User: The target is the NADPH-dependent FMN reductase-like domain-containing protein from a Marinimicrobia bacterium.

Target sequence: MKILIVSSSKGNNYRLGQKISIMLNVDHELISLEDYTLPLFIPDGKGADKNLLDELVQKFESADGFIFCAPEYNAGISPILTNTITWITVSTKQWRQAFLDKKALIATHSGSSAYAFLSAFRHQLEYMGCTVYHRNISIHKNAQFNHHSVGSILIGFKKLF

Starting minibinder: SKEEELQFAKYLALLKEVIEKAQKKYGGDADKVAEFIVKFLQKNVKDKAVAVDLIDKLEDEMTDEEAFKVLSYLAKNQ

Backbone model:
């Protein structure tokens, strides 16, 4: 089993990804989407750097599961995350090839509980054929990181495999 | 448990002092600050999950670069 931990940025959600990485105890890689500079996806628009996109697609395709670390923006999915997913889906022979039958866990460090983001992104992942673990990791000022609760969630997520 | 809470509070106070000491000694060099902090954690806090909780509670005592490097070094020593 290999898990890809994907942070939307190098800020708080990357740091959340690092904390998860330390506790995960299975083969994994942590990446930040900021390191994969992709243009805004526009049909018939500017192409992406082929080497970066191919590398990113390979990482997603080779993973057995994902842990996404991203903030809530405007009750929704962060722009970099949805743009990156779009680039991946248009870059494979089958549009959901990198996601179909993969396991996913959603984590967030946000200014609030981020319930709307968590719900929206779960729907998107399920639409693409992921099995999304029923618990989320949600960190904000009134719900601090706690290794007991996060550890319990990670144990449950790993049992999907 | 009460024993775990007391031990956590003890390590929290010690780690805060260690962070301040590292910054006074190596301020401006985030690698050396982070190495000093990680050395304390590896010697004194055997459970990596507890170490993550301690770092999380004291993130505001560190610069973003220092916190990033502390977590990076702990992840490498899995």
């Amino acid at each position: 089993m290999k898990i890809l931990i994907v942070s939307s940025s190098k800020g708080n959600n990357y740091r959340l990804g690092q904390k998860i990485s330390i506790m995960l105890n299975v083969d994994h890689e942590l990446i930040s989407l900021e390191d994969y500079t992709l243009p805004l996806f526009i049909p018939d628009g500017k192409g992406a750097d082929k080497n970066l996109l191919d590398e990113l697609v390979q990482k997603f395709e080779s993973a057995d599961g994902f842990i996404f670390c991203a903030p809530e923006y405007n009750a929704g999915i962060s722009p970099i995350l949805t743009n990156t997913i779009t680039w991946i889906t248009v870059s494979t022979k089958q549009w959901r090839q990198a996601f179909l039958d993969k396991k996913a866990l959603i984590a967030t460090h946000s200014g609030s509980s981020a319930y709307a983001f968590l719900s929206a992104f779960r729907h998107q992942l399920e639409y693409m054929g992921c099995t999304v673990y029923h618990r989320n990791i949600s960190i904000h000022k009134n719900a601090q990181f706690n290794h007991h609760s996060v550890g319990s969630i990670l144990i449950g997520f790993k049992k999907l495999f | 448990s009460k024993e775990e809470e007391l031990q956590f509070a003890k390590y929290l106070a010690l780690l805060k002092e260690v962070i301040e000491k590292a910054q006074k000694k190596y301020g401006g060099d985030a690698d050396k600050v982070a190495e000093f902090i990680v050395k304390f954690l590896q010697k004194n806090v055997k459970d990596k999950a507890v170490a993550v909780d301690l770092i999380d509670k004291l993130e505001d005592e560190m610069t973003d670069e220092e916190a990033f490097k502390v977590l990076s070094y702990l992840a490498k020593n899995q």

Expert: All structures and outcomes here are computed predictions, with no measurements behind them.

User: What does Glu59Arg do to the binder?

Expert: Glu59Arg greatly reduces predicted binding. In the parent, Glu59 on helix 3 forms salt bridges with target Arg15 and Lys19. The mutant cannot be placed reliably, so its contacts are unknown, but arginine probably repels those two positive side chains. Glu59 stays.

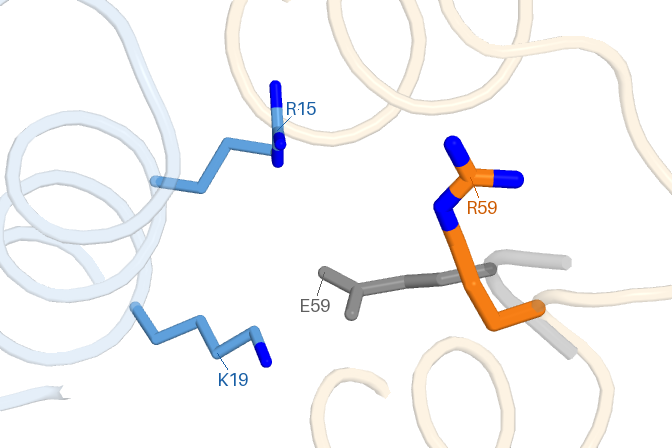
Glu59Arg beside target Arg15 and Lys19, with the old side chain gray, the new one orange and target residues blue. In every panel, a dashed line is a polar contact in that particular model; only those that persist from model to model count as bonds in the text.

User: And Asp53Asn?

Expert: Asp53Asn is predicted to be tolerated. Asp53, on helix 3, rests against target Asn146 and His147 and hydrogen-bonds to both the backbone and side chain of that histidine. Asparagine keeps only the histidine packing and side-chain bond, which suggests the negative charge is dispensable. Without a gain, the parent stays.

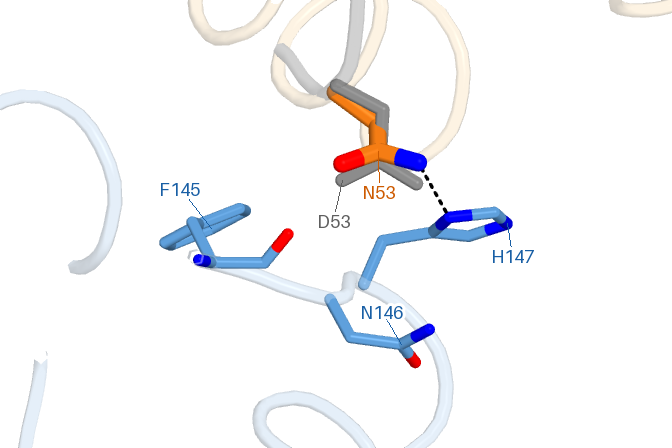
Asp53Asn with target Phe145, Asn146 and His147.

User: How does Val52Leu fare?

Expert: Predicted binding is unchanged with Val52Leu. Val52, on helix 3, sits against target Lys19, Ile22 and Phe145. Leucine also reaches target Met23, but binder Ala49, Asp56 and Leu71 lose some packing, perhaps cancelling the benefit. Valine is retained.

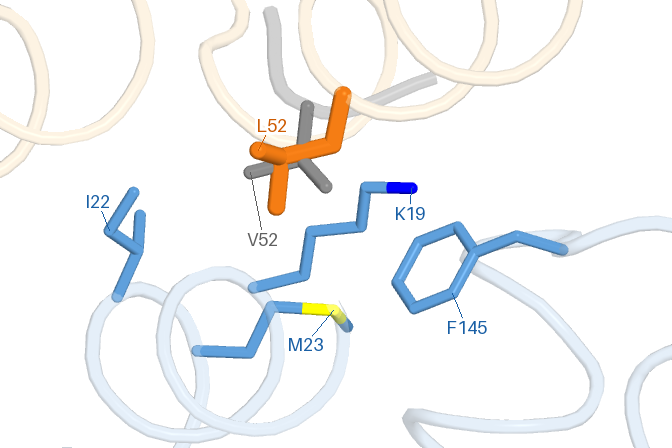
Val52Leu among target Lys19, Ile22, Met23 and Phe145.

User: What about Asp53Val?

Expert: Predicted affinity is far lower for Asp53Val, so it is dropped. Valine touches target Phe145 and His147, but the hydrogen bonds to the histidine are gone. Since asparagine is tolerated here, the likely requirement is a polar side chain that can bond to it.

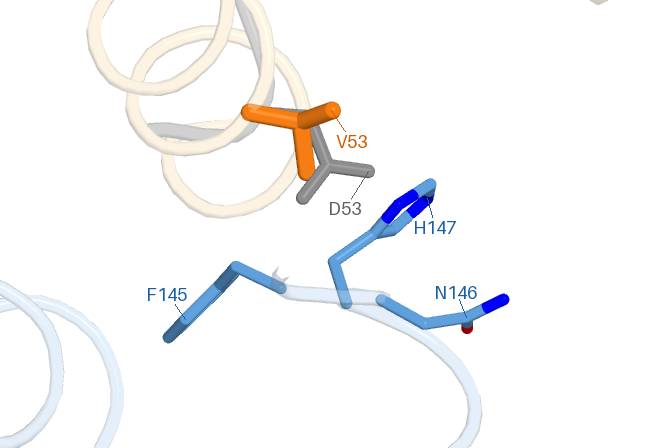
Asp53Val near target Phe145, Asn146 and His147.

User: What happens with Gln78Met?

Expert: Gln78Met leaves predicted binding about the same and is not adopted. The binder's terminal glutamine hydrogen-bonds to the backbone of target Ser21, whereas methionine finds no lasting contact. That bond seems to be worth little, perhaps because chain ends tend to be mobile.

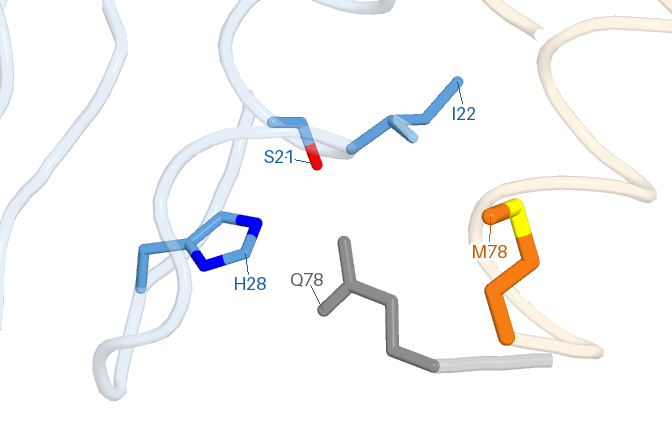
Gln78Met with target Ser21, Ile22 and His28.

User: And Lys57Arg?

Expert: Lys57Arg improves predicted binding. Lys57, on helix 3, hydrogen-bonds to target Gln144. Arginine keeps that bond, lies against the glutamine and adds a bond to the backbone of target Phe145, although binder Glu59 loses its packing against target Arg15. The broad guanidinium group plausibly suits this target loop by offering more hydrogen-bond donors. This mutant becomes the parent.

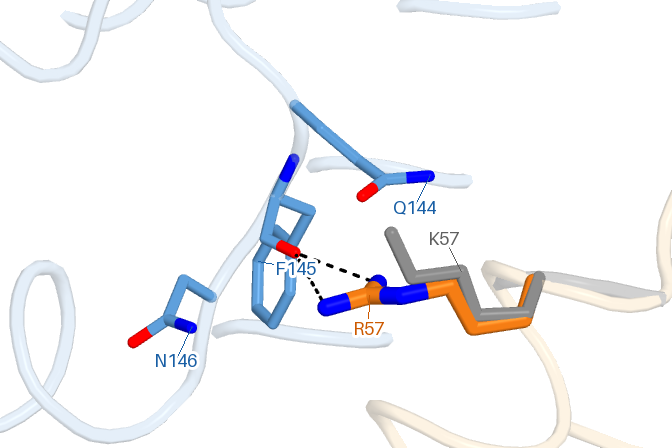
Lys57Arg beside target Gln144, Phe145 and Asn146.

User: What does Ala49Gly do?

Expert: Ala49Gly is predicted to be advantageous and joins Lys57Arg in the parent. Ala49, on helix 3, nestles against target Met23 and His147, while glycine only grazes the histidine. The contacts do not explain the gain, though removing the methyl group might let the backbone settle closer.

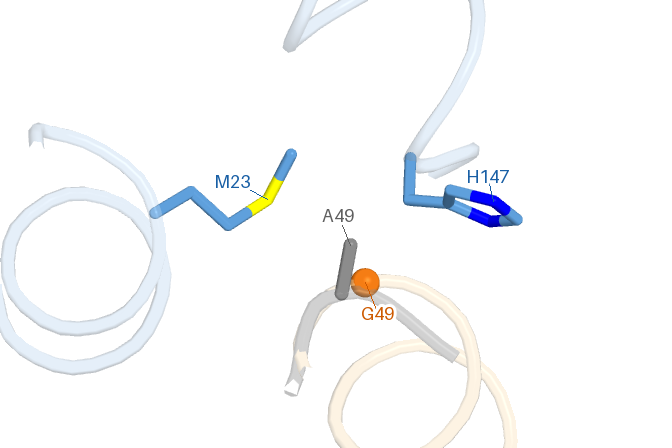
Ala49Gly near target Met23 and His147.

User: How about Glu59Asp?

Expert: Glu59Asp is predicted to be severely damaging. Glutamate pairs with both target Arg15 and Lys19, but the shorter aspartate reaches only the arginine. Binder Lys48 and Asp56 also lose packing against target Ile22 and Phe145, respectively, while binder Asp64 gains a backbone hydrogen bond to target Arg15. Together with Glu59Arg, this suggests that reach matters as well as charge. Glutamate stays.

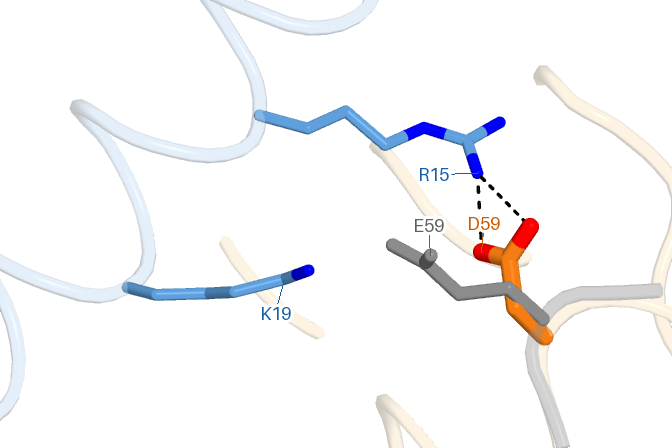
Glu59Asp with target Arg15 and Lys19.

User: What comes of Lys48Arg?

Expert: With Lys48Arg, predicted affinity holds level. Either side chain leans from helix 3 onto target Ile22, and arginine adds a hydrogen bond to that residue's backbone. The extra bond brings no evident benefit, so the parent keeps lysine.

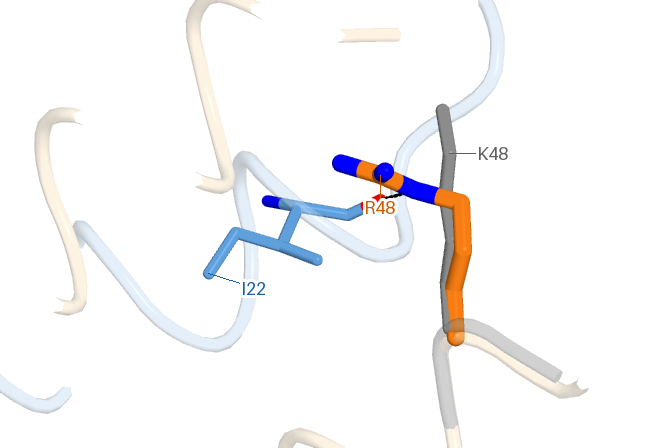
Lys48Arg beside target Ile22.

User: And Arg57Ile?

Expert: Arg57Ile lowers predicted affinity. In the parent, arginine lies against target Gln144 and bonds to the backbone of target Phe145. Isoleucine holds no contact, probably being too short and nonpolar to engage this loop. Binder Gln78 gains packing and a hydrogen bond at target Ile22, apparently without making up the loss. Arg57 remains.

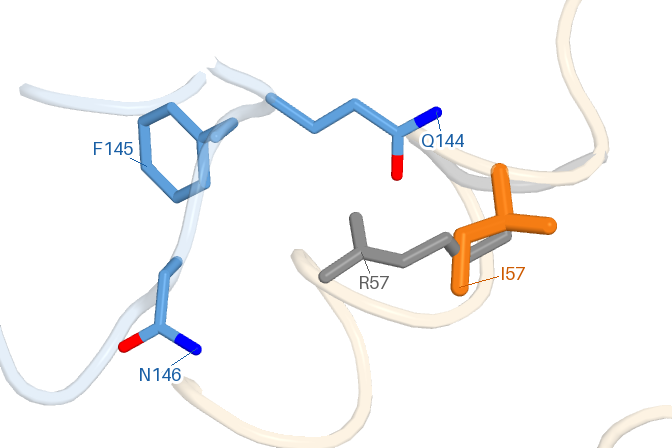
Arg57Ile near target Gln144, Phe145 and Asn146.

User: How does Ala75Lys fare?

Expert: Predicted affinity is higher with Ala75Lys, which is carried forward. Ala75, on helix 4, scarcely reaches target Ser21 and Ile22. Lysine lies against both and hydrogen-bonds to the serine's backbone, so its long stem and polar tip both seem useful. Elsewhere, the backbone of binder Gly49 now bonds to target His147, and binder Gln78 touches target Ile22 and bonds to its backbone. These shifts may contribute too.

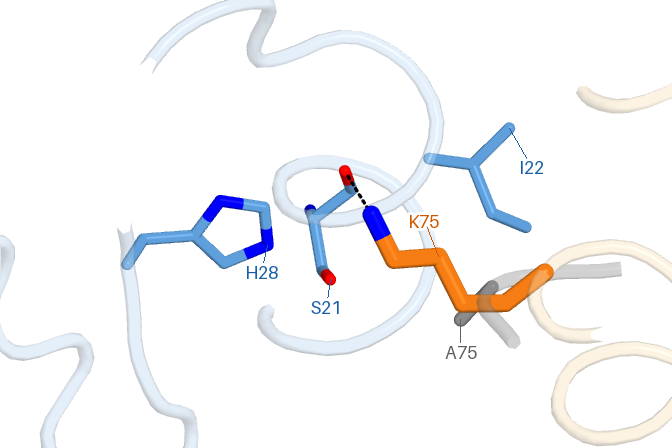
Ala75Lys with target Ser21, Ile22 and His28.

User: What about Ser72Ala?

Expert: Ser72Ala is predicted to be neutral. Ser72, on helix 4, hydrogen-bonds to target Gln18, which alanine merely brushes. The bond appears dispensable, possibly because water can replace it. The parent is unchanged.

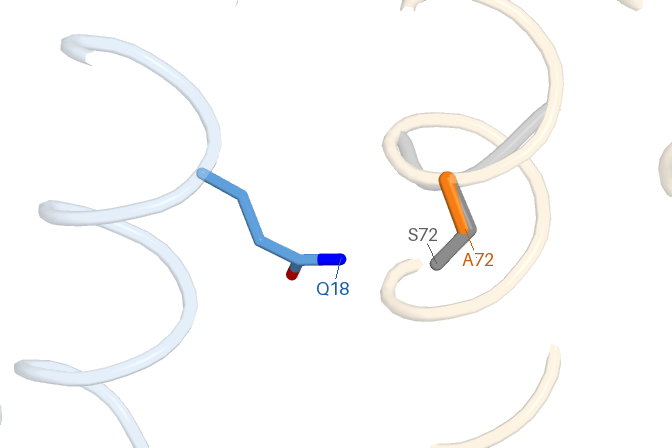
Ser72Ala beside target Gln18.

User: And Phe68Tyr?

Expert: Predicted binding stays about level for Phe68Tyr. Both rings extend from helix 4 against target Tyr14 and Gln18, and the binder backbone here bonds to that glutamine either way. The added hydroxyl finds no new partner, and phenylalanine stays.

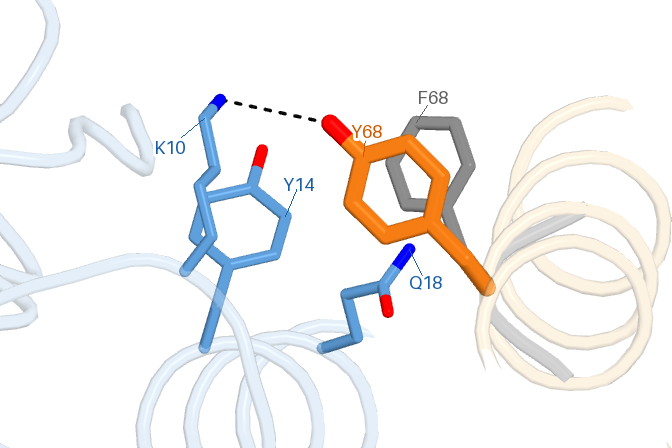
Phe68Tyr with target Lys10, Tyr14 and Gln18.

User: What does Val52Ile do?

Expert: Val52Ile is predicted to be tolerated, but is not kept. Isoleucine preserves valine's contacts with target Lys19, Ile22 and Phe145 and adds Met23, while binder Lys75 loses its packing against target Ser21. As with leucine, extra hydrophobic bulk seems to fit without helping.

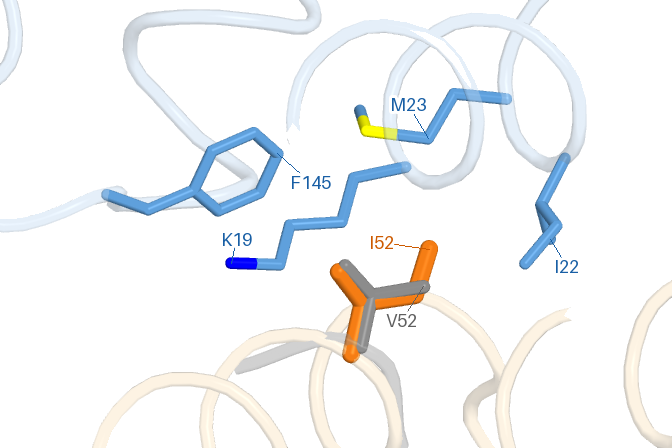
Val52Ile among target Lys19, Ile22, Met23 and Phe145.

User: How about Glu35Lys?

Expert: Glu35Lys makes no real difference to predicted binding. Neither residue at this helix 2 position has a stable contact with the target, which probably explains why reversing the charge is harmless. The parent keeps glutamate.

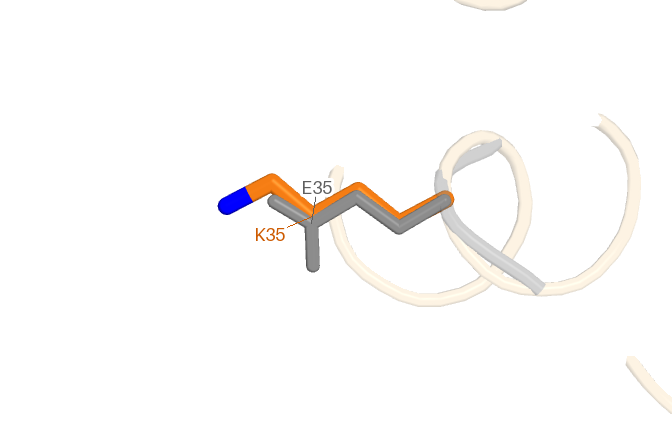
Glu35Lys, with no target residue near enough to draw.

User: What happens with Asp56Ser?

Expert: Predicted affinity is essentially unchanged by Asp56Ser, so aspartate stays. Asp56, on helix 3, touches target Lys19 and Phe145 and forms a salt bridge with the lysine. Serine trades these for a hydrogen bond to the same lysine, and binder Ala67 gains contact with target Arg15. The bridge may be expendable because binder Glu59 also pairs with target Lys19.

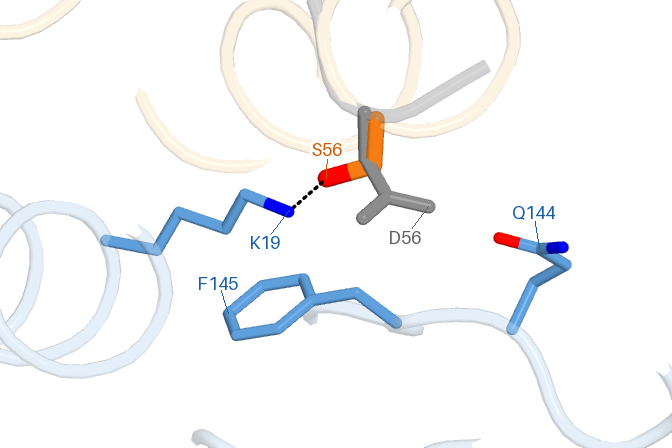
Asp56Ser near target Lys19, Gln144 and Phe145.

User: Which design is best overall?

Expert: It is Ala49Gly + Lys57Arg + Ala75Lys, whose predicted binding is greatly improved over the start and whose interface is modelled with confidence.

Final sequence: SKEEELQFAKYLALLKEVIEKAQKKYGGDADKVAEFIVKFLQKNVKDKGVAVDLIDRLEDEMTDEEAFKVLSYLKKNQ

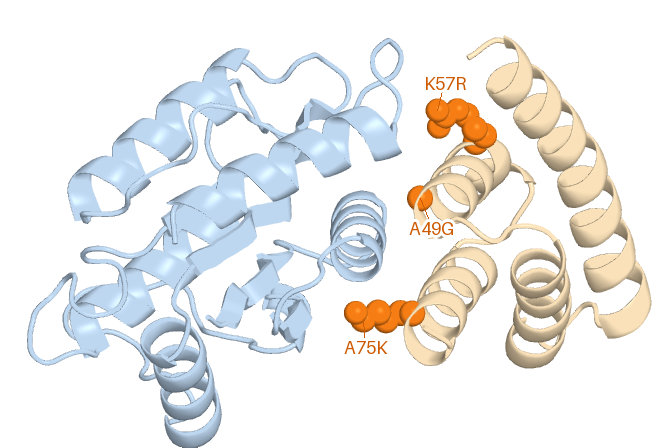
The final complex, with the target pale blue, the binder pale orange and side chains that differ from the start as orange spheres.

User: So what does this target want from a binder?

Expert: The predictions favor a hydrophobic patch on binder helices 3 and 4, flanked by well-placed polar groups. The most sensitive binder positions tested are 59, where glutamate spans target Arg15 and Lys19, and 53, where aspartate or asparagine bonds to target His147. Long, basic side chains that reach the target backbone are favored at binder positions 57 (arginine, to Phe145) and 75 (lysine, to Ser21). Glycine is preferred to alanine at 49, for unclear reasons.

In the patch, binder position 52 accepts valine, leucine or isoleucine, and 68 accepts phenylalanine or tyrosine. Binder Leu71 and Leu74 cover target Ile22, and binder Asp64 pairs with target Arg15, but no mutation tests their importance. Binder positions 35, 48, 56, 72 and 78 each tolerate the substitution tried.

The predictions argue against shortening or reversing the charge of binder Glu59, and against replacing the hydrogen-bonding side chains at 53 and 57 with branched hydrophobic ones.